The target is a GAE domain-containing protein from Dothideomycetidae fungi, and the sequence here may be just one domain of it. The binder, an antibody Fv, meets a patch of strands and an adjoining lysine-bearing loop. All structures here are models, so read every effect on binding as a prediction drawn from them.

Target sequence: MADAQSNGNGPPATAPAQAPAGAAGGGDDEWEFSSSLPDQPTELTVTNSRIKTVFSVHRENDEIVISSRISNNTAQAISDLTFQLAVTKGLSLHLQPQSSRSLAPSQSNGITQTIRLQGVERGKGNGVKLRWRAGYSIAGVGMNEQGEIVGLGVL

Starting design: VH: QVQLVQSGAEVKKPGASVKVSCKASGYISEHNDFHWVRQAPGQRLEWMGWIYTKNGKTRYSQKFQDRVTITRDTSTTTAYMELSSLRSEDTAVYYCALGTEFNPNDPFGIWGQGTMVTVSS VL: DIVMTQSPDSLAVSLGERATINCKSSQSLLRKNNGINALAWYQQKPGQPPNLLIYWADIRASGVPDRFSGSGSGTDFTLTISSLQAEDVAVYYCHQSRSYPQTFGGGTKVEIK

In silico complex, binder last:
Amino acid sequence: MADAQSNGNGPPATAPAQAPAGAAGGGDDEWEFSSSLPDQPTELTVTNSRIKTVFSVHRENDEIVISSRISNNTAQAISDLTFQLAVTKGLSLHLQPQSSRSLAPSQSNGITQTIRLQGVERGKGNGVKLRWRAGYSIAGVGMNEQGEIVGLGVL
Amino acid sequence: QVQLVQSGAEVKKPGASVKVSCKASGYISEHNDFHWVRQAPGQRLEWMGWIYTKNGKTRYSQKFQDRVTITRDTSTTTAYMELSSLRSEDTAVYYCALGTEFNPNDPFGIWGQGTMVTVSS
Amino acid sequence: DIVMTQSPDSLAVSLGERATINCKSSQSLLRKNNGINALAWYQQKPGQPPNLLIYWADIRASGVPDRFSGSGSGTDFTLTISSLQAEDVAVYYCHQSRSYPQTFGGGTKVEIK
């Protein structure tokens, strides 16, 4: 079972990447002008389109724990939502089950999910690269969004 | 854009060896793998193995493990596949392909143009 | 080894009609740790290398027309061409990267009827 172990045989990504700035006050605009710290990523806005996905990131012992929350920015119901995530080789990722697969119109934080990441040395969170995809349906029409996250912050 | 450029076609006799090169032009991540995949005429694609750019670790299909050697040269960003003890059934187009830097590491989005290797008496 | 079985071996479809290609794996391709099915689809035209169409079972690669879609999970996967075009005449292969050795399906040749 060659691939049962996650096939990351290399060390973690070595290139640092800047995390998004810290959150500003007020509403859902958590990534607007932060007054405090440039590399203190307690929250990351992963996407803000038809859906809004936000990661809250912290370290627990030897793991980085990501709490994901997904909101529906549209006035239409979203169904069959599946969130997928891949990480730089050499790291281990565990994606716990989504809390739901649907979002009511304009629902905030209706889908939550815990993601655990192992293999990142303390202080090296900005070397992590993630690739994500969200597939879902609106009124029977399939939609896809995808992107990358470069850096989780100094952790 | 990254391109994979392979060495030219080869004609070999049974019992000989062949070494095919695959040079990446443009940037690749140290976390990419070079994969080798062959295709005999009219047959399906057959994965032979990979090499990890960063540390040179290899994985081989058991079918080829006794005869294949995959190497790389980091200074030129080039991978090599050498197949020894050639037989007529080794006649195929040999492709290199670039694995992604992610875990899991599919798909193969970038392929070399292929190198025809003909083994005949 | 995970055996990849494609059906049909060949398929003749009229222009503008739907083409459906099936791929079945002998073991599950789902990576439970991240929810990804390690299944890709490639198109190959004569004299050319394979061209990536679909990855993670259902994500279109960049530049691939919307008429191509993938579906399925676990052991049963489908590639659909919703409205066949002349340029879609090719052999299509599924590919698993869940376990070593990585393996490909036997191919499905798609032709214009």

Numbering runs sequentially along each chain, and binder residues are marked VH or VL. At the start, VH D33 and VH E101 form salt bridges with target K89 and K129, respectively. VH F102 lies against target A86, V87, K129, L130 and R131, while CDR-L1 and CDR-L2 cover target Q84 and R133.

## Design 1: VH K54Y

VH K54Y leaves predicted binding about the same. Neither lysine nor tyrosine makes steady target contact from this CDR-H2 position, although the pose shifts. The starting design remains the current lead.

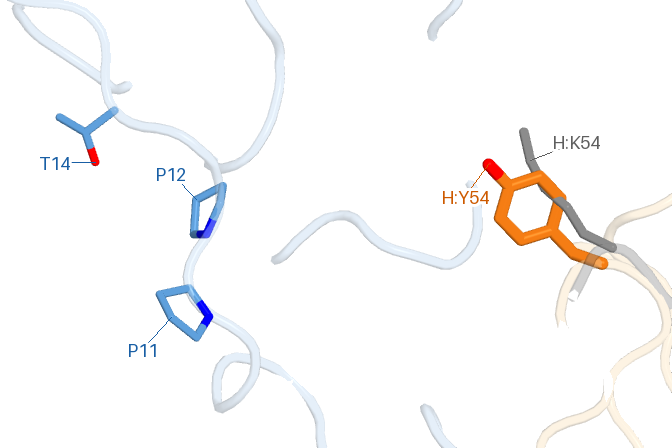
VH K54Y with target P11, P12 and T14; close-ups show old side chains in gray, new ones in orange and target residues in blue. These views use one predicted model apiece and draw its polar contacts as dashes; the text counts only contacts that most of the models share.

## Design 2: VH F102K, VL W56Y

Combining VH F102K with VL W56Y gives a far poorer predicted binder, with no reliable pose. VH F102 in CDR-H3 and VL W56 in CDR-L2 both pack against target A86 and R131. A new lysine among basic target residues could be repelled, and tyrosine offers less surface than tryptophan, but the effects cannot be separated.

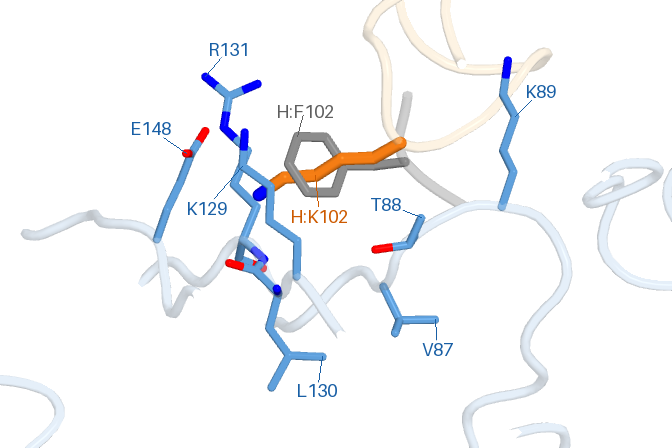
VH F102K laid onto the earlier pose, with target V87, K129 and R131.

## Design 3: VH D33G, VL I59V

VH D33G and VL I59V together rank far worse, and the model cannot place the antibody confidently. Glycine removes the CDR-H1 carboxylate that pairs with target K89, while valine shortens a CDR-L2 side chain resting on target R133. The lost charge seems the likelier cause, though it is not tested alone.

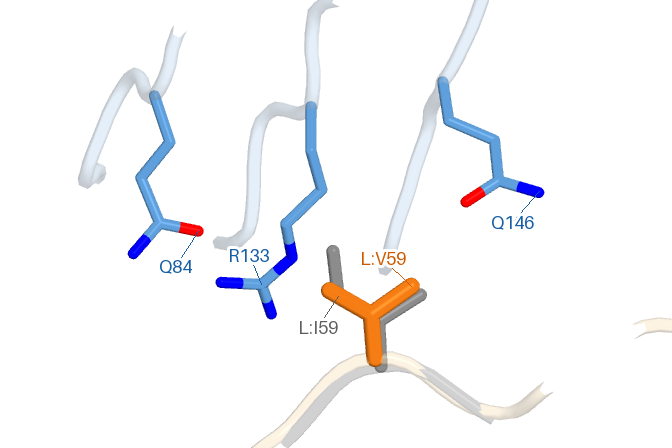
VL I59V laid onto the earlier pose, with target Q84, R133 and Q146.

## Design 4: VH N103Y, VH N105D

With VH N103Y and VH N105D in CDR-H3, the modelled interaction gets stronger. The tyrosine keeps the backbone hydrogen bond to target V87, gives up asparagine's bond to target L91, and packs against target K89. The new aspartate loses asparagine's contact with that lysine.

As the pose shifts, VH D106 gains a salt bridge to target K89, and VL N34 bonds to the backbone of target L85. The VH H31 bond to target K89 and VL Y55 packing on target R131 disappear. Credit belongs to the pair, which is carried forward in the current lead.

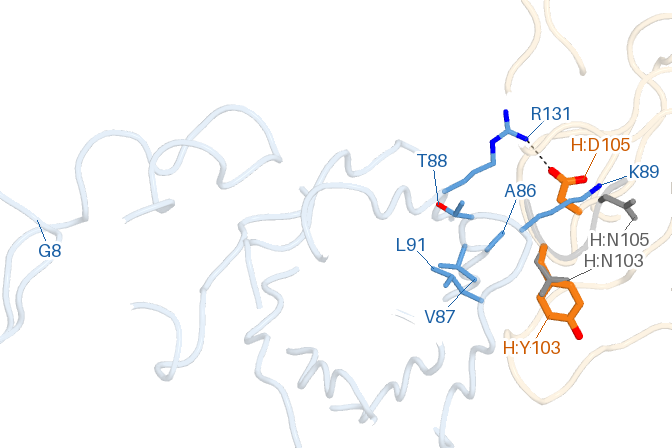
VH N103Y and VH N105D with target V87, K89, L91 and R131.

## Design 5: VH E101D, VH Y103W

VH E101D with VH Y103W is predicted to impair binding severely. The shorter acid keeps its backbone bond and salt bridge but stops packing against target K129. Tryptophan makes the same contacts as tyrosine. The pose moves, parting VH F102 from target E148 and VL W56 from target R133, so these conservative changes may disturb how the loop seats.

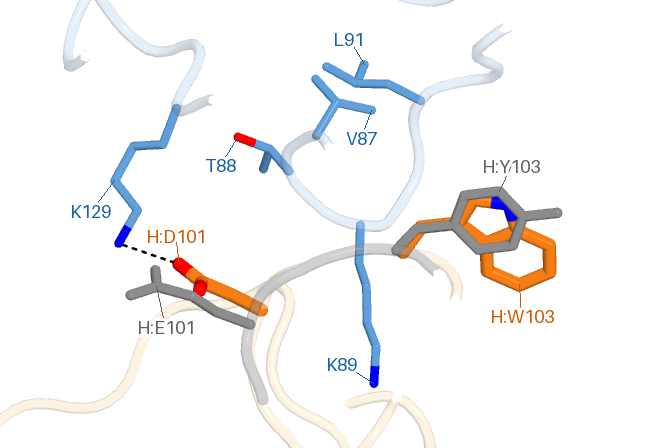
VH E101D and VH Y103W with target V87, K89 and K129.

## Design 6: VH F102T

VH F102T alone ranks far worse and yields no dependable pose. In the current lead, the ring spans target A86, V87, K129, L130, R131 and E148. Small, polar threonine probably cannot cover this surface, which includes the greasy stems of long charged side chains.

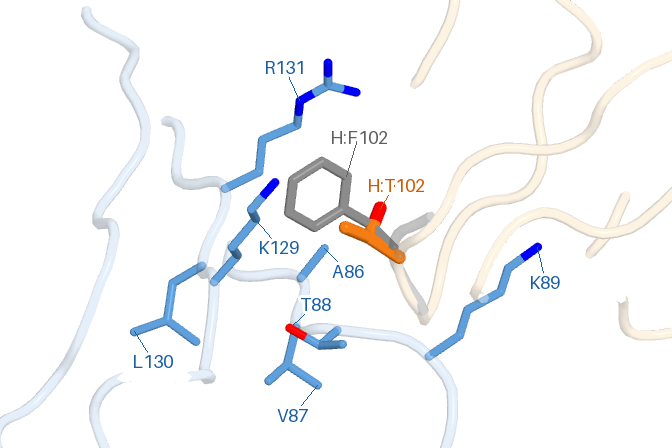
VH F102T laid onto the earlier pose, with target A86, V87, K129 and R131.

## Design 7: VH H31D, VH Y103D

The design carrying VH H31D and VH Y103D is predicted to bind more weakly. In CDR-H1, histidine's packing on target T88 gives way to a glancing contact with target T88 and K89. VH D103 retains tyrosine's contacts in a shifted pose. Neither acid gains a salt bridge, so placing negative charge near a lysine appears insufficient.

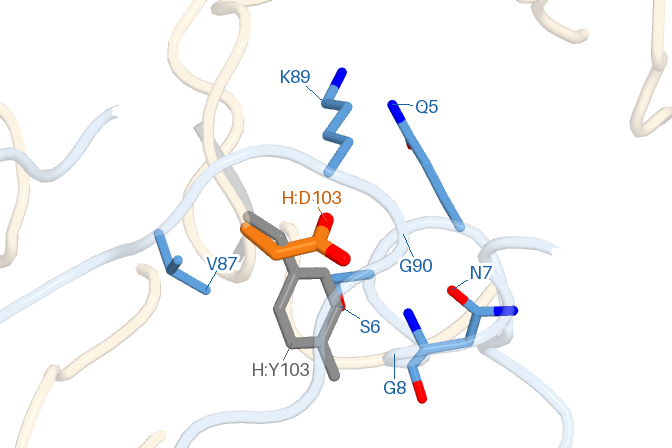
VH Y103D with target V87, K89 and G90, the old binder laid onto the new pose.

## Design 8: VH Y103F

VH Y103F makes a poorer predicted binder. The backbone bond to target V87 survives, but the ring leaves target K89, and VL N34 loses its bond to target L85. Only a hydroxyl is removed, and it has no evident hydrogen-bond partner on the target, so it may help position the loop indirectly.

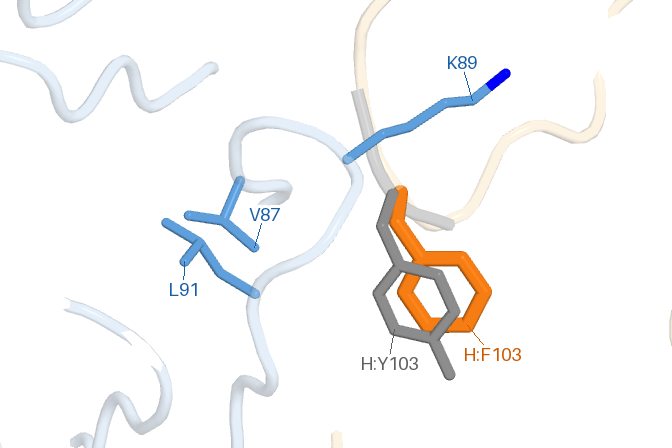
VH Y103F with target V87, K89 and L91.

## Design 9: VH F102P, VL N34R

When VH F102P is paired with VL N34R, the modelled interaction gets much weaker and no convincing pose emerges. Proline removes the broad ring and constrains the backbone. Arginine replaces the small CDR-L1 amide that bonds to target L85. Either could hurt, though design 6 already suggests a need for the ring.

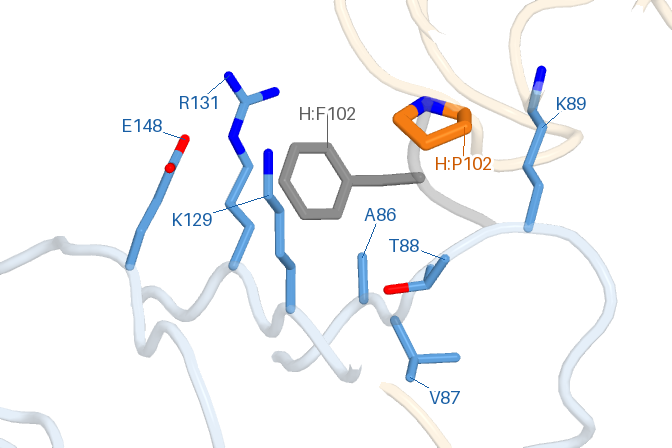
VH F102P laid onto the earlier pose, with target A86, V87, K129 and R131.

## Design 10: VH D105Q

VH D105Q is predicted to bind far more weakly. Glutamine packs against target K89, whereas aspartate has no steady contact. Yet VH D106 switches its salt bridge from target K89 to R131, VL N34 loses target L85, and VL W56 loses target Q84. The aspartate may support the loop's arrangement or complement this basic patch from a distance.

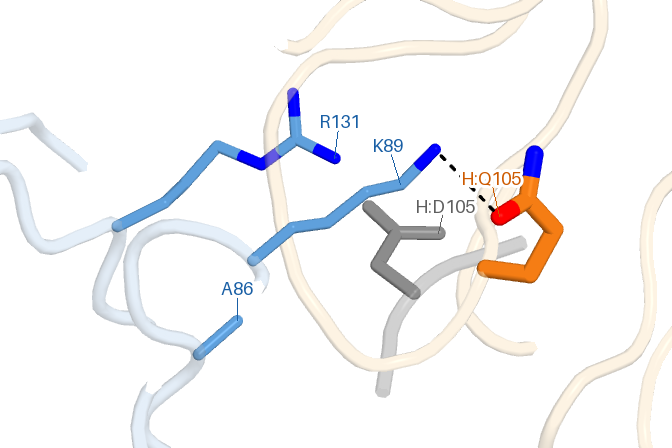
VH D105Q with target A86, K89 and R131.

## Design 11: VL G35N

VL G35N is predicted to improve binding. Glycine offers only a backbone hydrogen bond to target Q84. Asparagine keeps it, packs against that residue and adds a bond to the backbone of target F83. A short amide plausibly suits the exposed strand edge, outweighing the loss of VH Y103 packing on target K89. This becomes the current lead.

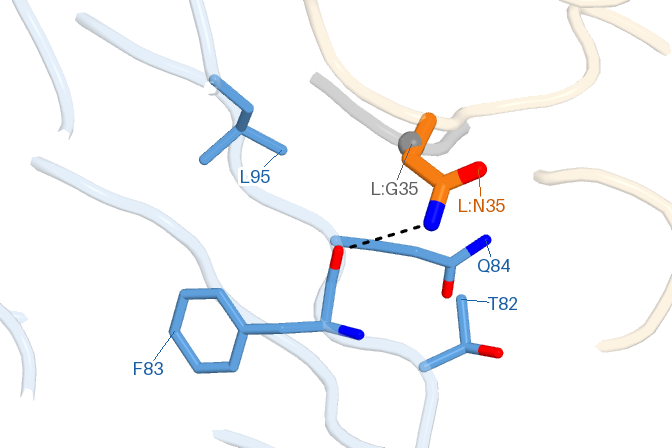
VL G35N with target T82, F83, Q84 and L95.

## Design 12: VH P107V, VL N35G, VL Q102N

Together, VH P107V, VL N35G and VL Q102N rank far worse. The CDR-H3 and CDR-L3 positions have no steady target contact before or after. Restoring glycine removes the bond to target F83 and packing on target Q84, which VL W56 also leaves. That fits design 11, although the other mutations may contribute.

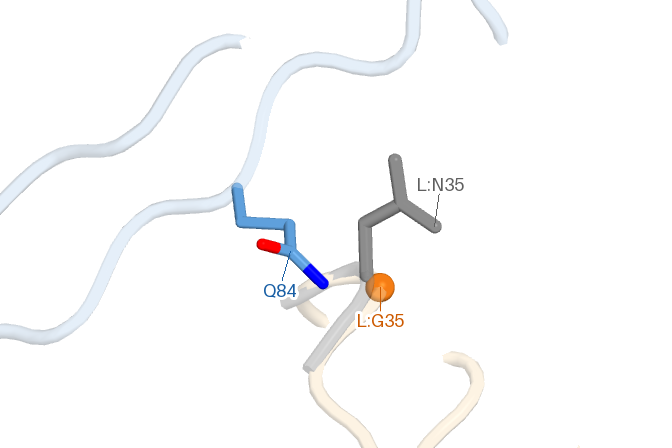
VL N35G with target Q84, the old binder laid onto the new pose.

## Design 13: VH T100S, VH P107V, VL N34H

The combination of VH T100S, VH P107V and VL N34H is a better predicted binder. Serine preserves the backbone bond to target K89, and valine, like proline, makes no steady contact. Histidine keeps both hydrogen bonds to the backbone of target L85 and adds packing on target L93. A polar ring can do both jobs, which may explain the gain, but no mutation is isolated. All three enter the current lead.

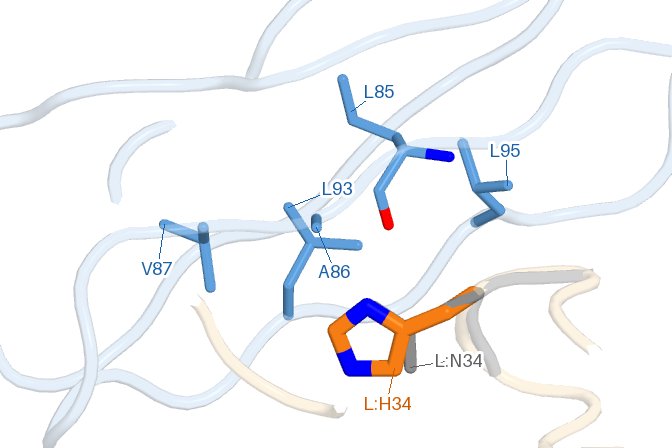
VL N34H with target L85, L93 and L95.

## Design 14: VH D33G, VH Y52V, VL I59E

VH D33G, VH Y52V and VL I59E are predicted to impair binding greatly, leaving the pose uncertain. The first two remove a salt bridge and a CDR-H2 ring from around target K89. Glutamate could in principle pair with target R133, where isoleucine packs, but any benefit is hidden here.

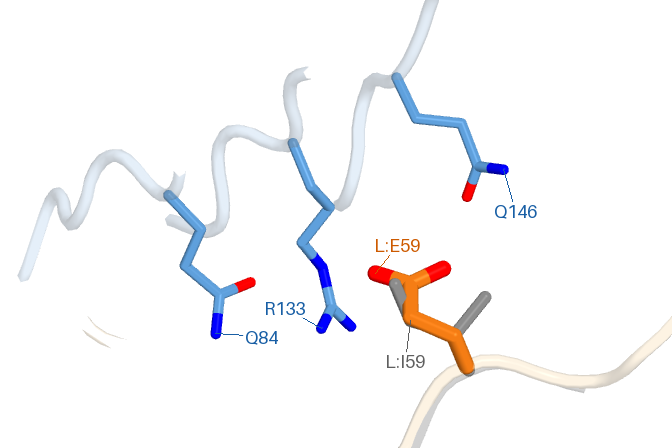
VL I59E laid onto the earlier pose, with target Q84, R133 and Q146.

## Design 15: VH D33F, VL N33S, VL H34V

With VH D33F, VL N33S and VL H34V, the modelled interaction becomes much weaker. Phenylalanine packs on target K89 but cannot form a salt bridge. Serine keeps the backbone bond to target L95 while losing asparagine's bond and packing with target H94. Valine touches target L93 and L95 but drops both bonds to target L85.

The shifted pose also separates VH Y52, VH F102 and VL N35 from target K89, E148 and F83, respectively. New VH D105 contacts with target K89 and R131 apparently fail to compensate.

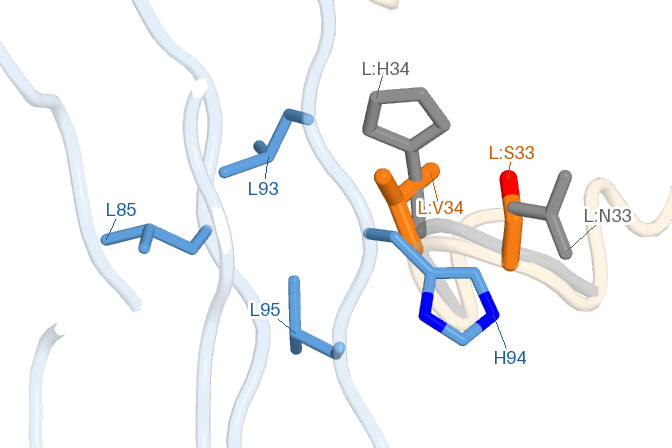
VL N33S and VL H34V with target L85, L93, H94 and L95, the old binder laid onto the new pose.

## Design 16: VH P104L

VH P104L ranks far worse. Proline rests on target A86, whereas leucine contacts target N7 near the N-terminus. The shifted pose adds contacts from VH E101, Y103 and D105, so contacts alone explain little. Proline's rigidity may help shape CDR-H3.

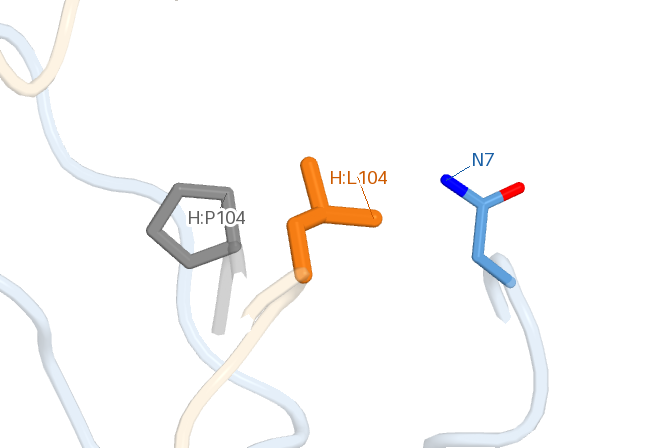
VH P104L with target N7, the old binder laid onto the new pose.

## What the predictions favor

Design 13 is the best overall, predicted to bind far more tightly than the start and with a confidently modelled interface. It carries VH T100S, N103Y, N105D and P107V, plus VL N34H and G35N.

Final design: VH: QVQLVQSGAEVKKPGASVKVSCKASGYISEHNDFHWVRQAPGQRLEWMGWIYTKNGKTRYSQKFQDRVTITRDTSTTTAYMELSSLRSEDTAVYYCALGSEFYPDDVFGIWGQGTMVTVSS VL: DIVMTQSPDSLAVSLGERATINCKSSQSLLRKNHNINALAWYQQKPGQPPNLLIYWADIRASGVPDRFSGSGSGTDFTLTISSLQAEDVAVYYCHQSRSYPQTFGGGTKVEIK

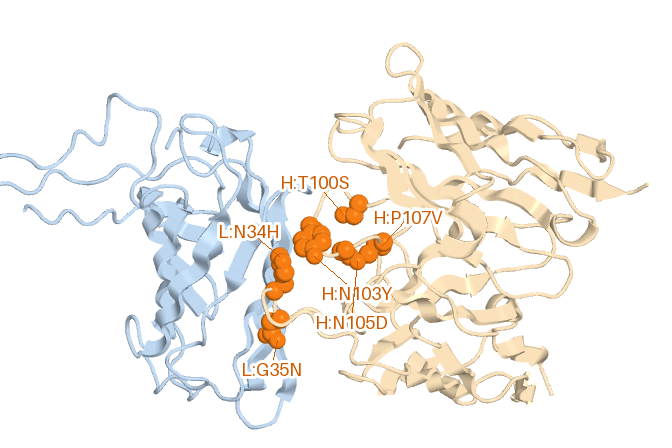
The whole final complex, with the target pale blue, the binder pale orange and side chains that differ from the start as orange spheres.

The predictions favor a broad aromatic at VH 102, flanked by glutamate at VH 101 for target K129, then tyrosine, proline and aspartate at VH 103 to 105. Target K89 is held by acids at VH 33 and 106 and a tyrosine at VH 52. Along the strands, the models favor hydrogen-bonding side chains: asparagine at VL 33 and 35, and histidine at VL 34. VL W56, D58 and I59 supply packing and charge around target R133, though none is tested alone.

Avoid shrinking VH F102, replacing VH P104 with leucine, or swapping VH D105 for glutamine. Every design lacking VH D33 also fares badly, albeit alongside other mutations. Above all, the models favor adding packing while preserving existing salt bridges and hydrogen bonds to the target's backbone.